User: Here are the two sequences, numbered straight along each chain.
Target, a DUF4926 domain-containing protein from Acidobacteriota: MPDVQKPKPEPGKEVVLKKLPPGLLDGLPDEDQKAIAKIVGKSVLLLQYDDIGRAELEFTDSAGVIHFIYVEPEFIEQ
Starting nanobody: QVQLQESGGGLVQAGGSLRLSCAASGSIDSINPMGWYRQAPGKEREFVAAITRYGSTKYADSVKGRFTISRDNAKNTVYLQMNSLKPEDTAVYYCAVLHPSSLRPKYWGQGTQVTVSS

Predicted structure:
């Protein structure tokens, strides 16, 4: 269910990743963990919402690696 | 463990088309992106295309507009429709299951040869 106090950010727009959801980095390669941690507070592209309501975010890190991460809407802002 | 089975490679004339398929079996997380890499003789393996569970796609610049990646999540299968093929597309094409957060390969297929004659 979307948060009725704040409308969900619109797909196709940039959003800011406010903080890391618990467990987001678990099991990822060290390089991916570092890249995702560096993007906290930065704008990333919101592609769509998945079938359980998480935001699919895309960004490219400084090494040119493209990332897709999935975060609950409370962790992003427009 | 994950097993990847590619099919659809072969010999085709320039300007022709091929459709590659790759079925994944075993303990696969359906959230993983899947994709294709290729390696020509004497060259490094290079990214071709990737698709997320939810249909978001990325392509190498050299194949944009000619290749289309798609997936059937119910079958754990990814496809690569290759149109307007050029001799430069000649390579072994590798299916990959990628890490959940990136386009870094986690599991590789054995590869299928695509040869485009001039």
């Amino acid at each position: 269910m979307p948060d009725v106090q704040k409308p969900k950010p619109e797909p196709g727009k940039e959003v800011v990743l406010k903080k890391l959801p618990p467990g987001l980095l678990d099991g990822l390669p060290d390089e991916d963990q570092k890249a995702i941690a560096k993007i906290v507070g930065k704008s990333v592209l919101l592609l769509q919402y998945d079938d359980i309501g998480r935001a699919e975010l895309e960004f490219t890190d400084s090494a040119g690696v493209i990332h897709f991460i999935y975060v609950e809407p409370e962790f992003i802002e427009q | 463990q994950v097993q990847l089975q590619e099919s659809g490679g072969g010999l085709v004339q320039a300007g022709g088309s091929l459709r590659l398929s790759c079925a994944a079996s075993g303990s696969i997380d359906s959230i993983n992106p899947m994709g294709w890499y290729r390696q020509a003789p004497g060259k490094e393996r290079e990214f071709v295309a990737a698709i997320t569970r939810y249909g978001s796609t990325k392509y190498a610049d050299s194949v944009k507009g000619r290749f289309t990646i798609s997936r059937d999540n119910a079958k754990n299968t990814v496809y690569l429709q290759m149109n307007s093929l050029k001799p430069e597309d000649t390579a072994v094409y590798y299916c990959a299951v990628l890490h959940p957060s990136s386009l870094r390969p986690k599991y590789w297929g054995q590869g299928t040869q695509v040869t485009v004659s001039s």
Where does the nanobody sit?

Reply: Mostly along the target strand that includes I66, H67 and F68, beside the acidic residues D32, E56, E58 and D61 and the loop around L28. In the binder's CDR2, T52 and S56 hydrogen-bond to target E56, Y54 meets D51 and Y70, and K58 forms a salt bridge with E58. In its CDR3, S101 and L103 pair backbone to backbone with target F68 and I66, while S102 and R104 engage D32. These structures are computed, and the affinity changes are a model's judgement of predicted interfaces, not measurements.

User: The first candidate carries Y54→Q/S102→M, in CDR2 and CDR3. What happens?

Reply: This pair is expected to reduce affinity, so the baseline stays. Y54 touches target D50, D51 and Y70 and hydrogen-bonds to D51; S102 hydrogen-bonds to D32 and sits against H67. The variant's pose is too uncertain to read new contacts from. One likely factor is that methionine cannot replace serine's hydrogen bond to the acid.

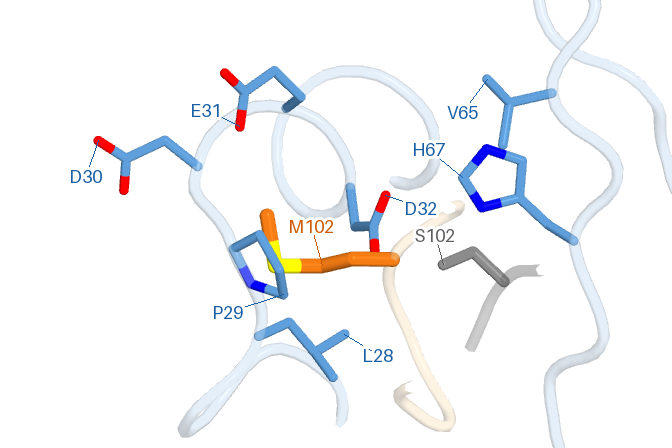
Binder swap S102→M, old side chain gray and new one orange, modelled on the earlier pose near target residues D32, V65 and H67 in blue. In every panel, a dashed line is a polar contact in that particular model; the description keeps to bonds found in a majority of the models.

User: Next is Y54→A/S56→T, both in CDR2. Does trimming the tyrosine matter?

Reply: Together the swaps are expected to enhance affinity, and this candidate becomes the baseline. A54 loses the tyrosine's contacts with target D51 and Y70 but keeps the backbone hydrogen bond to Q48. T56 keeps its hydrogen bonds to Q48 and E56 and adds contact with F68, where threonine's extra methyl probably helps. Elsewhere L103 loses its backbone pairing with I66, so the contacts explain the gain only partly.

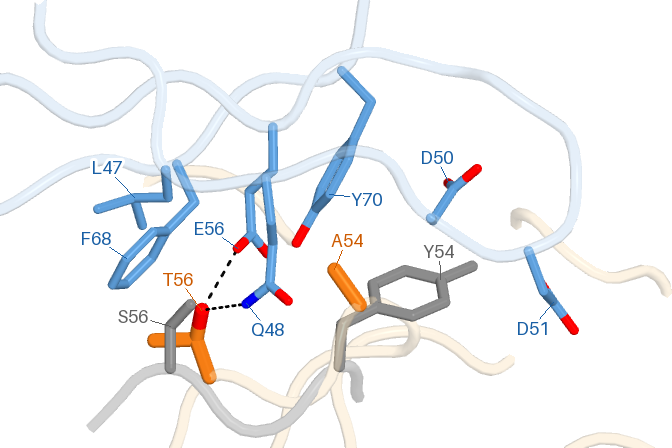
Binder swaps Y54→A and S56→T beside target residues Q48, D50, E56 and F68.

User: Now three CDR3 swaps at once: H99→T/S101→V/L103→P. How does that candidate fare?

Reply: It is expected to reduce affinity greatly, and the baseline holds. Before the change, H99 rests on target P29, S101 pairs through its backbone with F68, and L103 lies against F68. No dependable pose emerges afterwards. Proline at 103 probably hurts, since it is rigid and lacks a backbone NH, but the three swaps are not separated.

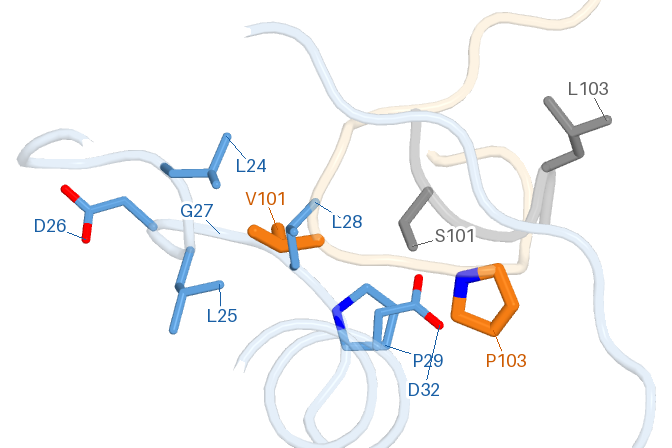
Binder swaps S101→V and L103→P modelled on the earlier pose near target residues L28, P29 and D32.

User: What about T56→S/H99→S, which puts serine back at 56 and a new one at 99?

Reply: Affinity is expected to improve, making this the new baseline. S56 keeps the hydrogen bonds to target Q48 and E56 but gives up contact with F68. S99 trades H99's contact with P29 for a hydrogen bond to D32, a sensible match of a small polar group with an acid. L103 also regains its backbone pairing with I66, while R53 loses its salt bridge with D51. Which swap drives the gain is unclear.

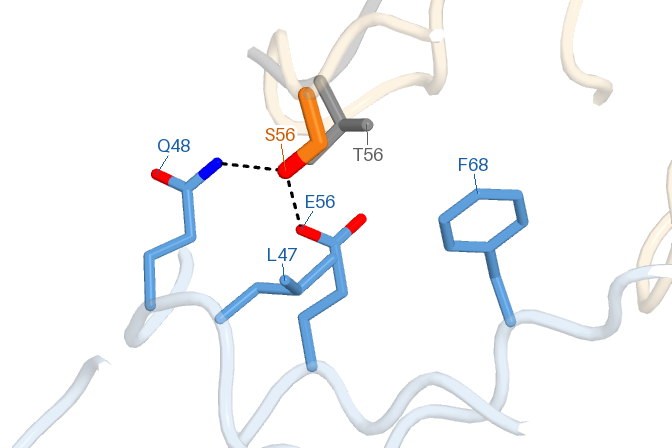
Binder swap T56→S near target residues Q48, E56 and F68.

User: With S99 and R104 both facing acids, what does S99→I/R104→A do?

Reply: A large drop in affinity is expected, so nothing carries forward. S99 hydrogen-bonds to target D32, and R104 forms salt bridges with D32 and D61 while touching E31 and V65. The new pose is unreliable, but neither isoleucine nor alanine can supply the lost charge or polar group, which probably accounts for much of the damage.

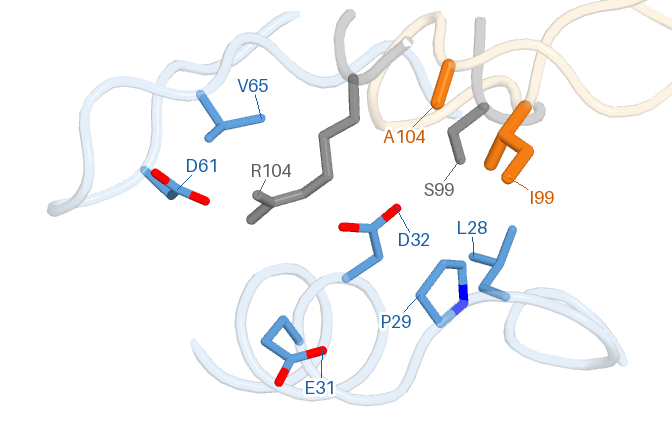
Binder swaps S99→I and R104→A near target residues D32, D61 and V65.

User: Consider G55→L/S102→I. G55 is in CDR2 and S102 in CDR3.

Reply: That candidate, too, is expected to reduce affinity greatly, and the baseline is unchanged. G55 makes only slight contact with target Q48, whereas S102 hydrogen-bonds to D32 and rests on H67. The resulting pose cannot be trusted. Isoleucine cannot make the hydrogen bond to D32, a plausible part of the loss, though leucine at 55 may contribute.

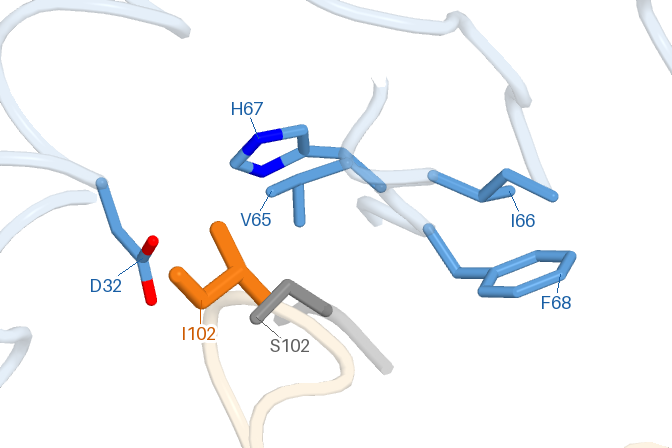
Binder swap S102→I modelled on the earlier pose near target residues D32, I66 and H67.

User: P33 in CDR1 has no steady target contact. What if P33→I comes with S101→A?

Reply: The pair is expected to enhance affinity and becomes the baseline. I33 now reaches target F68, a reasonable hydrophobic match. A101 keeps everything S101 had: contact with L28, a hydrogen bond from its backbone to H67 and backbone pairing with F68. The serine hydroxyl seems dispensable there, but the two swaps are tested only together.

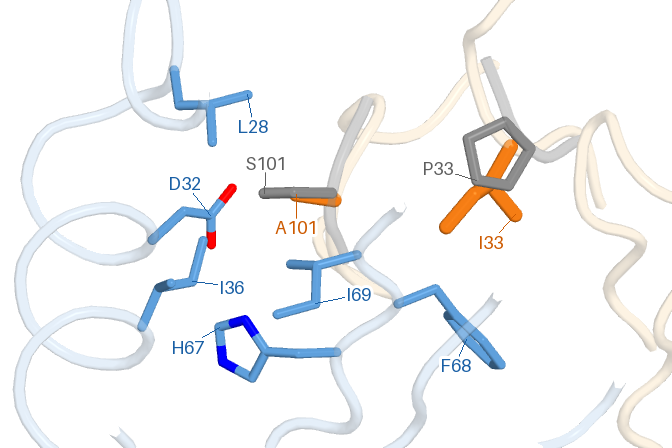
Binder swaps P33→I and S101→A near target residues L28, H67 and F68.

User: Then P100→D/R104→S, again in CDR3?

Reply: Affinity is expected to fall sharply, and the baseline remains. P100 sits on target L28; D100 only grazes F68. R104 gives up its salt bridges with D32 and D61, and S104 finds no steady contact. Removing a positive charge while adding a negative one is probably a poor trade beside so many acids.

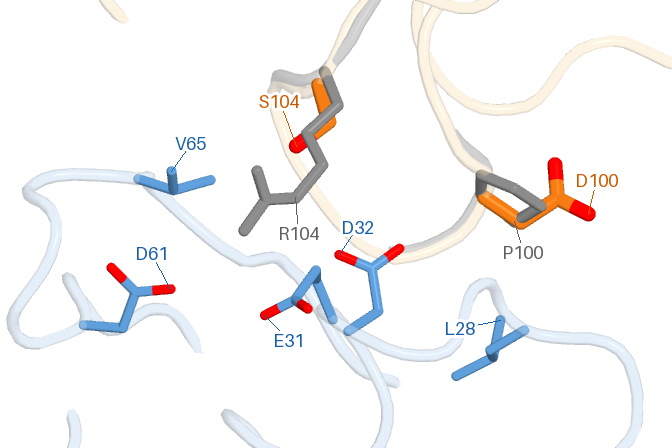
Binder swaps P100→D and R104→S near target residues L28, D32 and D61.

User: And P100→L/S102→D?

Reply: Here again a large reduction in affinity is expected; the baseline stands. L100 gains contact with target F68 and Y70, yet D102 leaves D32 and H67 for V65 and I66. S99 also loses its hydrogen bond to D32, and A101 its contacts with L28 and H67. Repulsion between an aspartate at 102 and the target's D32 may help explain the shift.

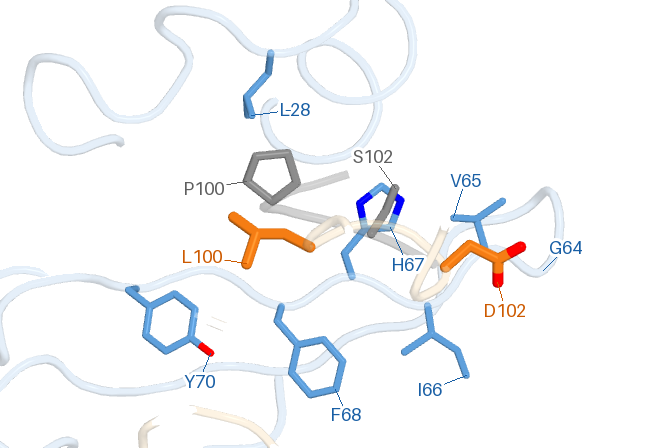
Binder swaps P100→L and S102→D near target residues L28, V65, H67 and F68.

User: Another triple: T57→A/L98→F/P100→R. T57 and L98 have no steady target contacts.

Reply: This candidate is expected to enhance affinity and replaces the baseline. A57 and F98 still lack steady contacts. R100 keeps P100's contact with target L28, and its side chain adds hydrogen bonds to the backbone of L24 and D26. Those bonds are a plausible source of the gain, but swaps away from the interface could matter too.

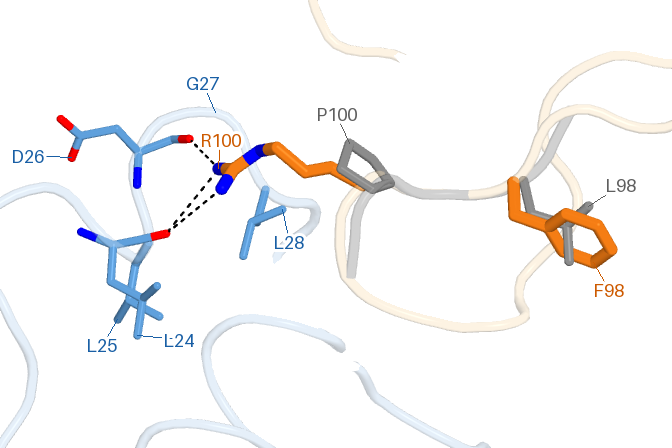
Binder swaps L98→F and P100→R near target residues L24, D26 and L28.

User: What does T52→L/L103→R do to the contacts with F68?

Reply: A strong loss of affinity is expected, so the baseline is kept. T52 hydrogen-bonds to target E56 and touches F68; L103 lies on I66 and F68 and pairs with I66 through its backbone. No firm pose follows. Putting a charged arginine where leucine meets two hydrophobic residues is a likely problem, as is losing threonine's hydroxyl.

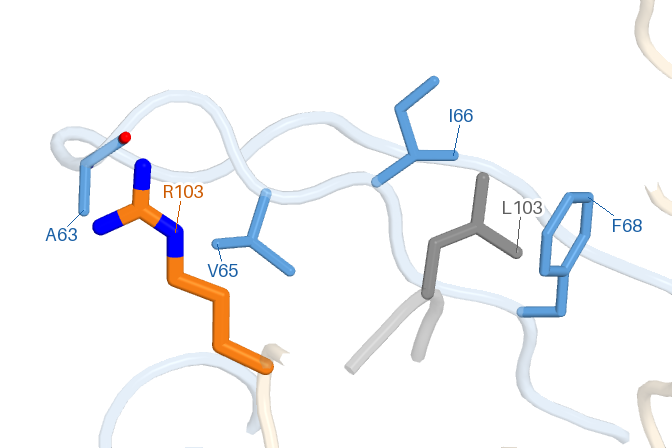
Binder swap L103→R modelled on the earlier pose near target residues V65, I66 and F68.

User: Try N32→W/K58→H, in CDR1 and CDR2.

Reply: These swaps are expected to reduce affinity by a wide margin, leaving the baseline in place. N32 hydrogen-bonds to target Y70; W32 still touches Y70, and R54 as well, but without that bond. K58 loses its salt bridge with E58, and H58 touches I66 instead. Histidine is usually mostly neutral, so it probably answers the acid less well than lysine.

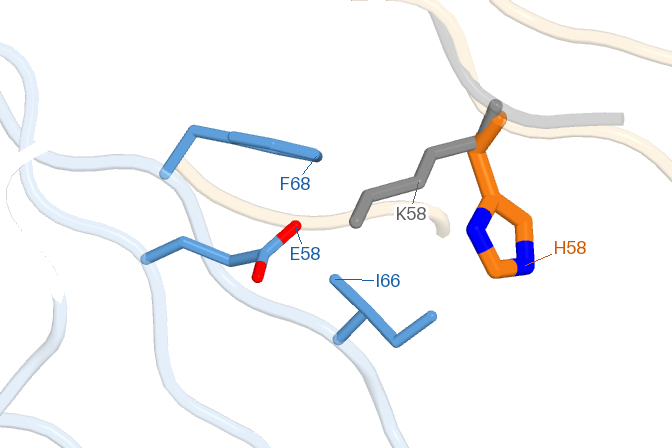
Binder swap K58→H near target residues E58, I66 and F68.

User: What if two CDR3 side chains shrink, S102→G/R104→S?

Reply: Expect a severe loss of affinity, with the baseline retained. S102 has its hydrogen bond to target D32 and contact with H67; R104 has salt bridges with D32 and D61 and contact with V65. The variant gives no clear pose. Glycine has no side chain to hydrogen-bond and serine carries no charge, so both losses plausibly count.

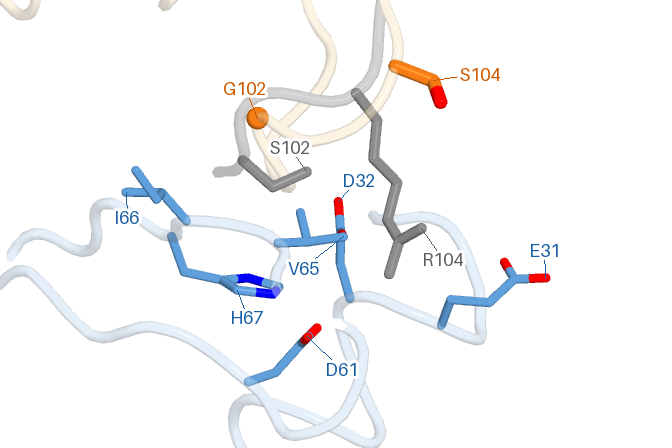
Binder swaps S102→G and R104→S modelled on the earlier pose near target residues D32, D61 and H67.

User: S99→N/S102→T/L103→F looks gentler. Is it?

Reply: No, affinity is still expected to drop greatly, and the baseline stays. T102 hydrogen-bonds to target D32 and H67, and F103 keeps L103's contacts with I66 and F68. N99, however, only skims L28, P29 and D32 without S99's hydrogen bond. R104 also loses its salt bridge with D61, and N32 its bond to Y70. Extra bulk may disturb the fit, but the contacts don't show which swap is responsible.

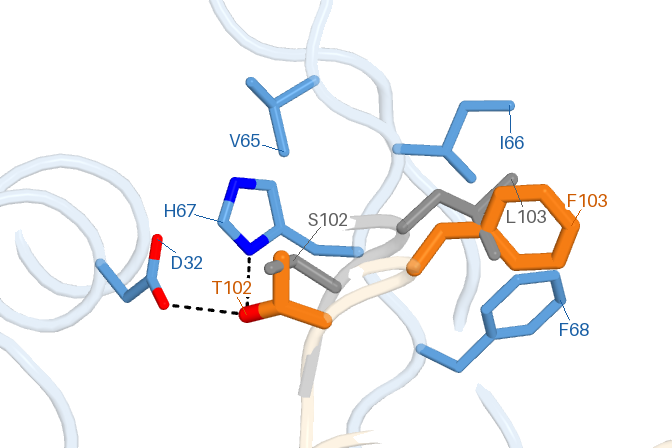
Binder swaps S102→T and L103→F near target residues D32, I66, H67 and F68.

User: Then R100→P/A101→S, which restores two earlier residues?

Reply: Affinity is expected to stay about the same, so the baseline is not replaced. P100 keeps contact with target L28 but loses the hydrogen bonds to the backbone of L24 and D26. S101 keeps L28 and the backbone pairing with F68, trading the bond to H67 for one to D32. That new bond may offset the losses. It also means the benefit of R100 is unproven.

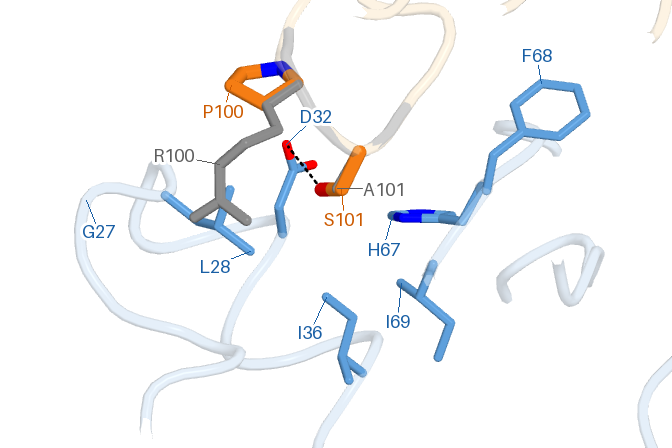
Binder swaps R100→P and A101→S near target residues L28, D32, H67 and F68.

User: How about T52→L/S99→A, which removes two hydroxyls?

Reply: The expected result is a large reduction in affinity, and the baseline survives. L52 still touches target E56 and F68 but cannot hydrogen-bond to E56. A99 has no steady contact, where S99 bonds to D32, and R104 loses its salt bridge with D61. Losing polar partners for the acids probably outweighs any added greasy surface.

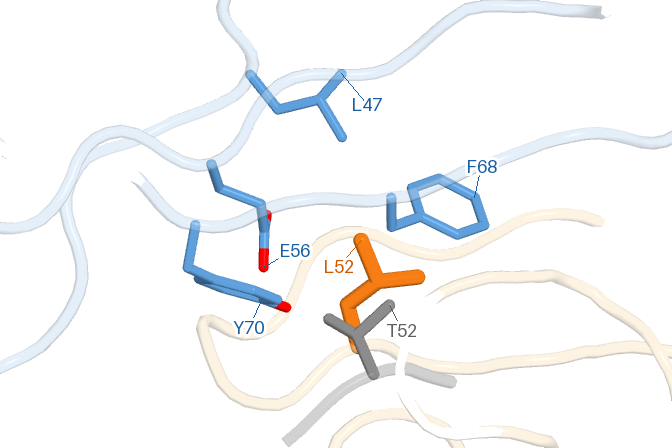
Binder swap T52→L near target residues E56, F68 and Y70.

User: And S102→T/L103→E?

Reply: This one is expected to reduce affinity greatly, so the baseline does not move. S102 bonds to target D32 and touches H67, while L103 covers I66 and F68. The new pose is not dependable. Glutamate brings a negative charge to a hydrophobic spot on an acidic surface, a likely reason for the loss; threonine's share is unknown.

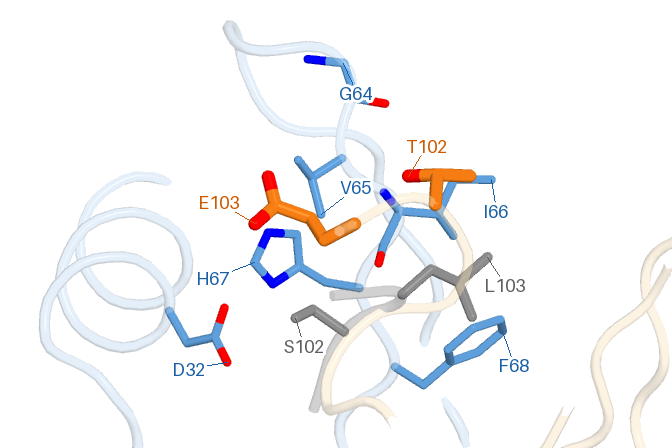
Binder swaps S102→T and L103→E modelled on the earlier pose near target residues D32, I66 and F68.

User: Now N32→L/T52→V, in CDR1 and CDR2?

Reply: Affinity is expected to fall heavily, and the baseline is unchanged. N32 hydrogen-bonds to target Y70 and T52 to E56, with T52 also touching F68. No reliable pose is available for the variant. Leucine and valine cannot make those side-chain hydrogen bonds, which is probably part of the cost.

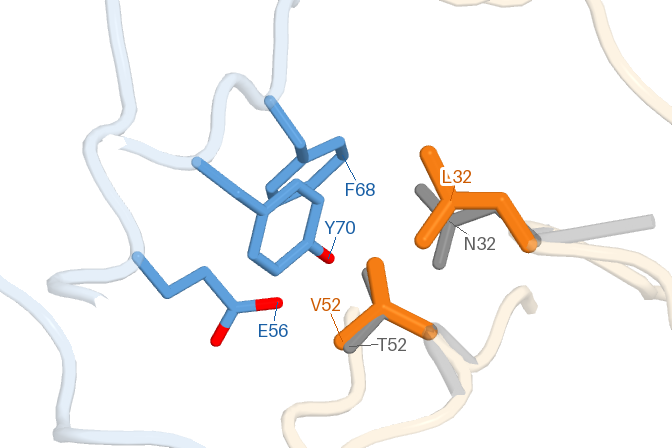
Binder swaps N32→L and T52→V modelled on the earlier pose near target residues E56, F68 and Y70.

User: Which design is best overall, then?

Reply: The one that took on T57→A/L98→F/P100→R. Relative to the start it carries P33→I, Y54→A, T57→A, L98→F, H99→S, P100→R and S101→A, with S56 back in place. It is expected to bind far more strongly than the start, and its modelled interface is confident, though real binding is untested.
Final nanobody: QVQLQESGGGLVQAGGSLRLSCAASGSIDSINIMGWYRQAPGKEREFVAAITRAGSAKYADSVKGRFTISRDNAKNTVYLQMNSLKPEDTAVYYCAVFSRASLRPKYWGQGTQVTVSS

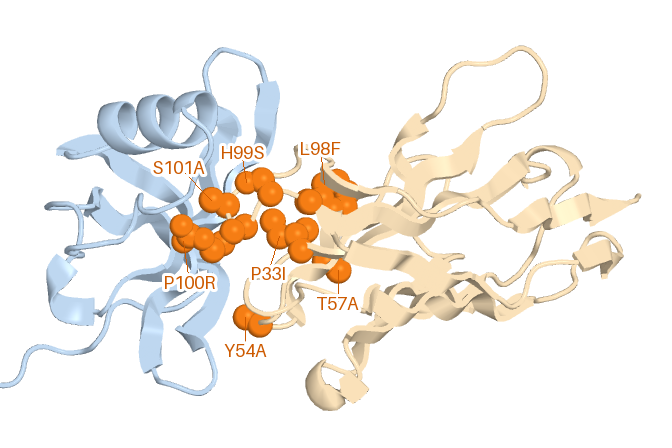
The whole final complex, with the target pale blue, the binder pale orange and the side chains that differ from the start as orange spheres.

User: What does this target want from a binder?

Reply: The predictions favor polar and positive side chains facing its acids, and hydrophobic ones over I66 and F68. In the binder's CDR3, R104 answers target D32 and D61, and every candidate that replaces it with alanine or serine fares much worse. Small serines suit 99 and 102, both bonded to D32. Candidates with isoleucine, asparagine or alanine at 99 all lose heavily, as do most with changes at 102, though always alongside other swaps. L103 should stay a leucine over I66 and F68: proline, arginine, glutamate and even phenylalanine appear only in losing candidates.

In CDR2, T52 looks best kept for its hydrogen bond to E56, and K58 for its salt bridge with E58. Position 56 accepts serine or threonine, both bonding to Q48 and E56. Alanine works at 54, where the backbone bond to Q48 persists. In CDR1, N32 suits Y70, and I33 probably helps by meeting F68.

Some positions are more forgiving. Alanine and serine both serve at 101, where backbone pairing with F68 persists. At 100, arginine and proline come out about equal when 101 changes too, while the candidates with aspartate or leucine there do badly. The main things to avoid are negative charge near the acids, greasy replacements for hydrogen-bonding residues, and charge at 103. Because every candidate combines swaps, these remain well-supported leanings rather than isolated effects.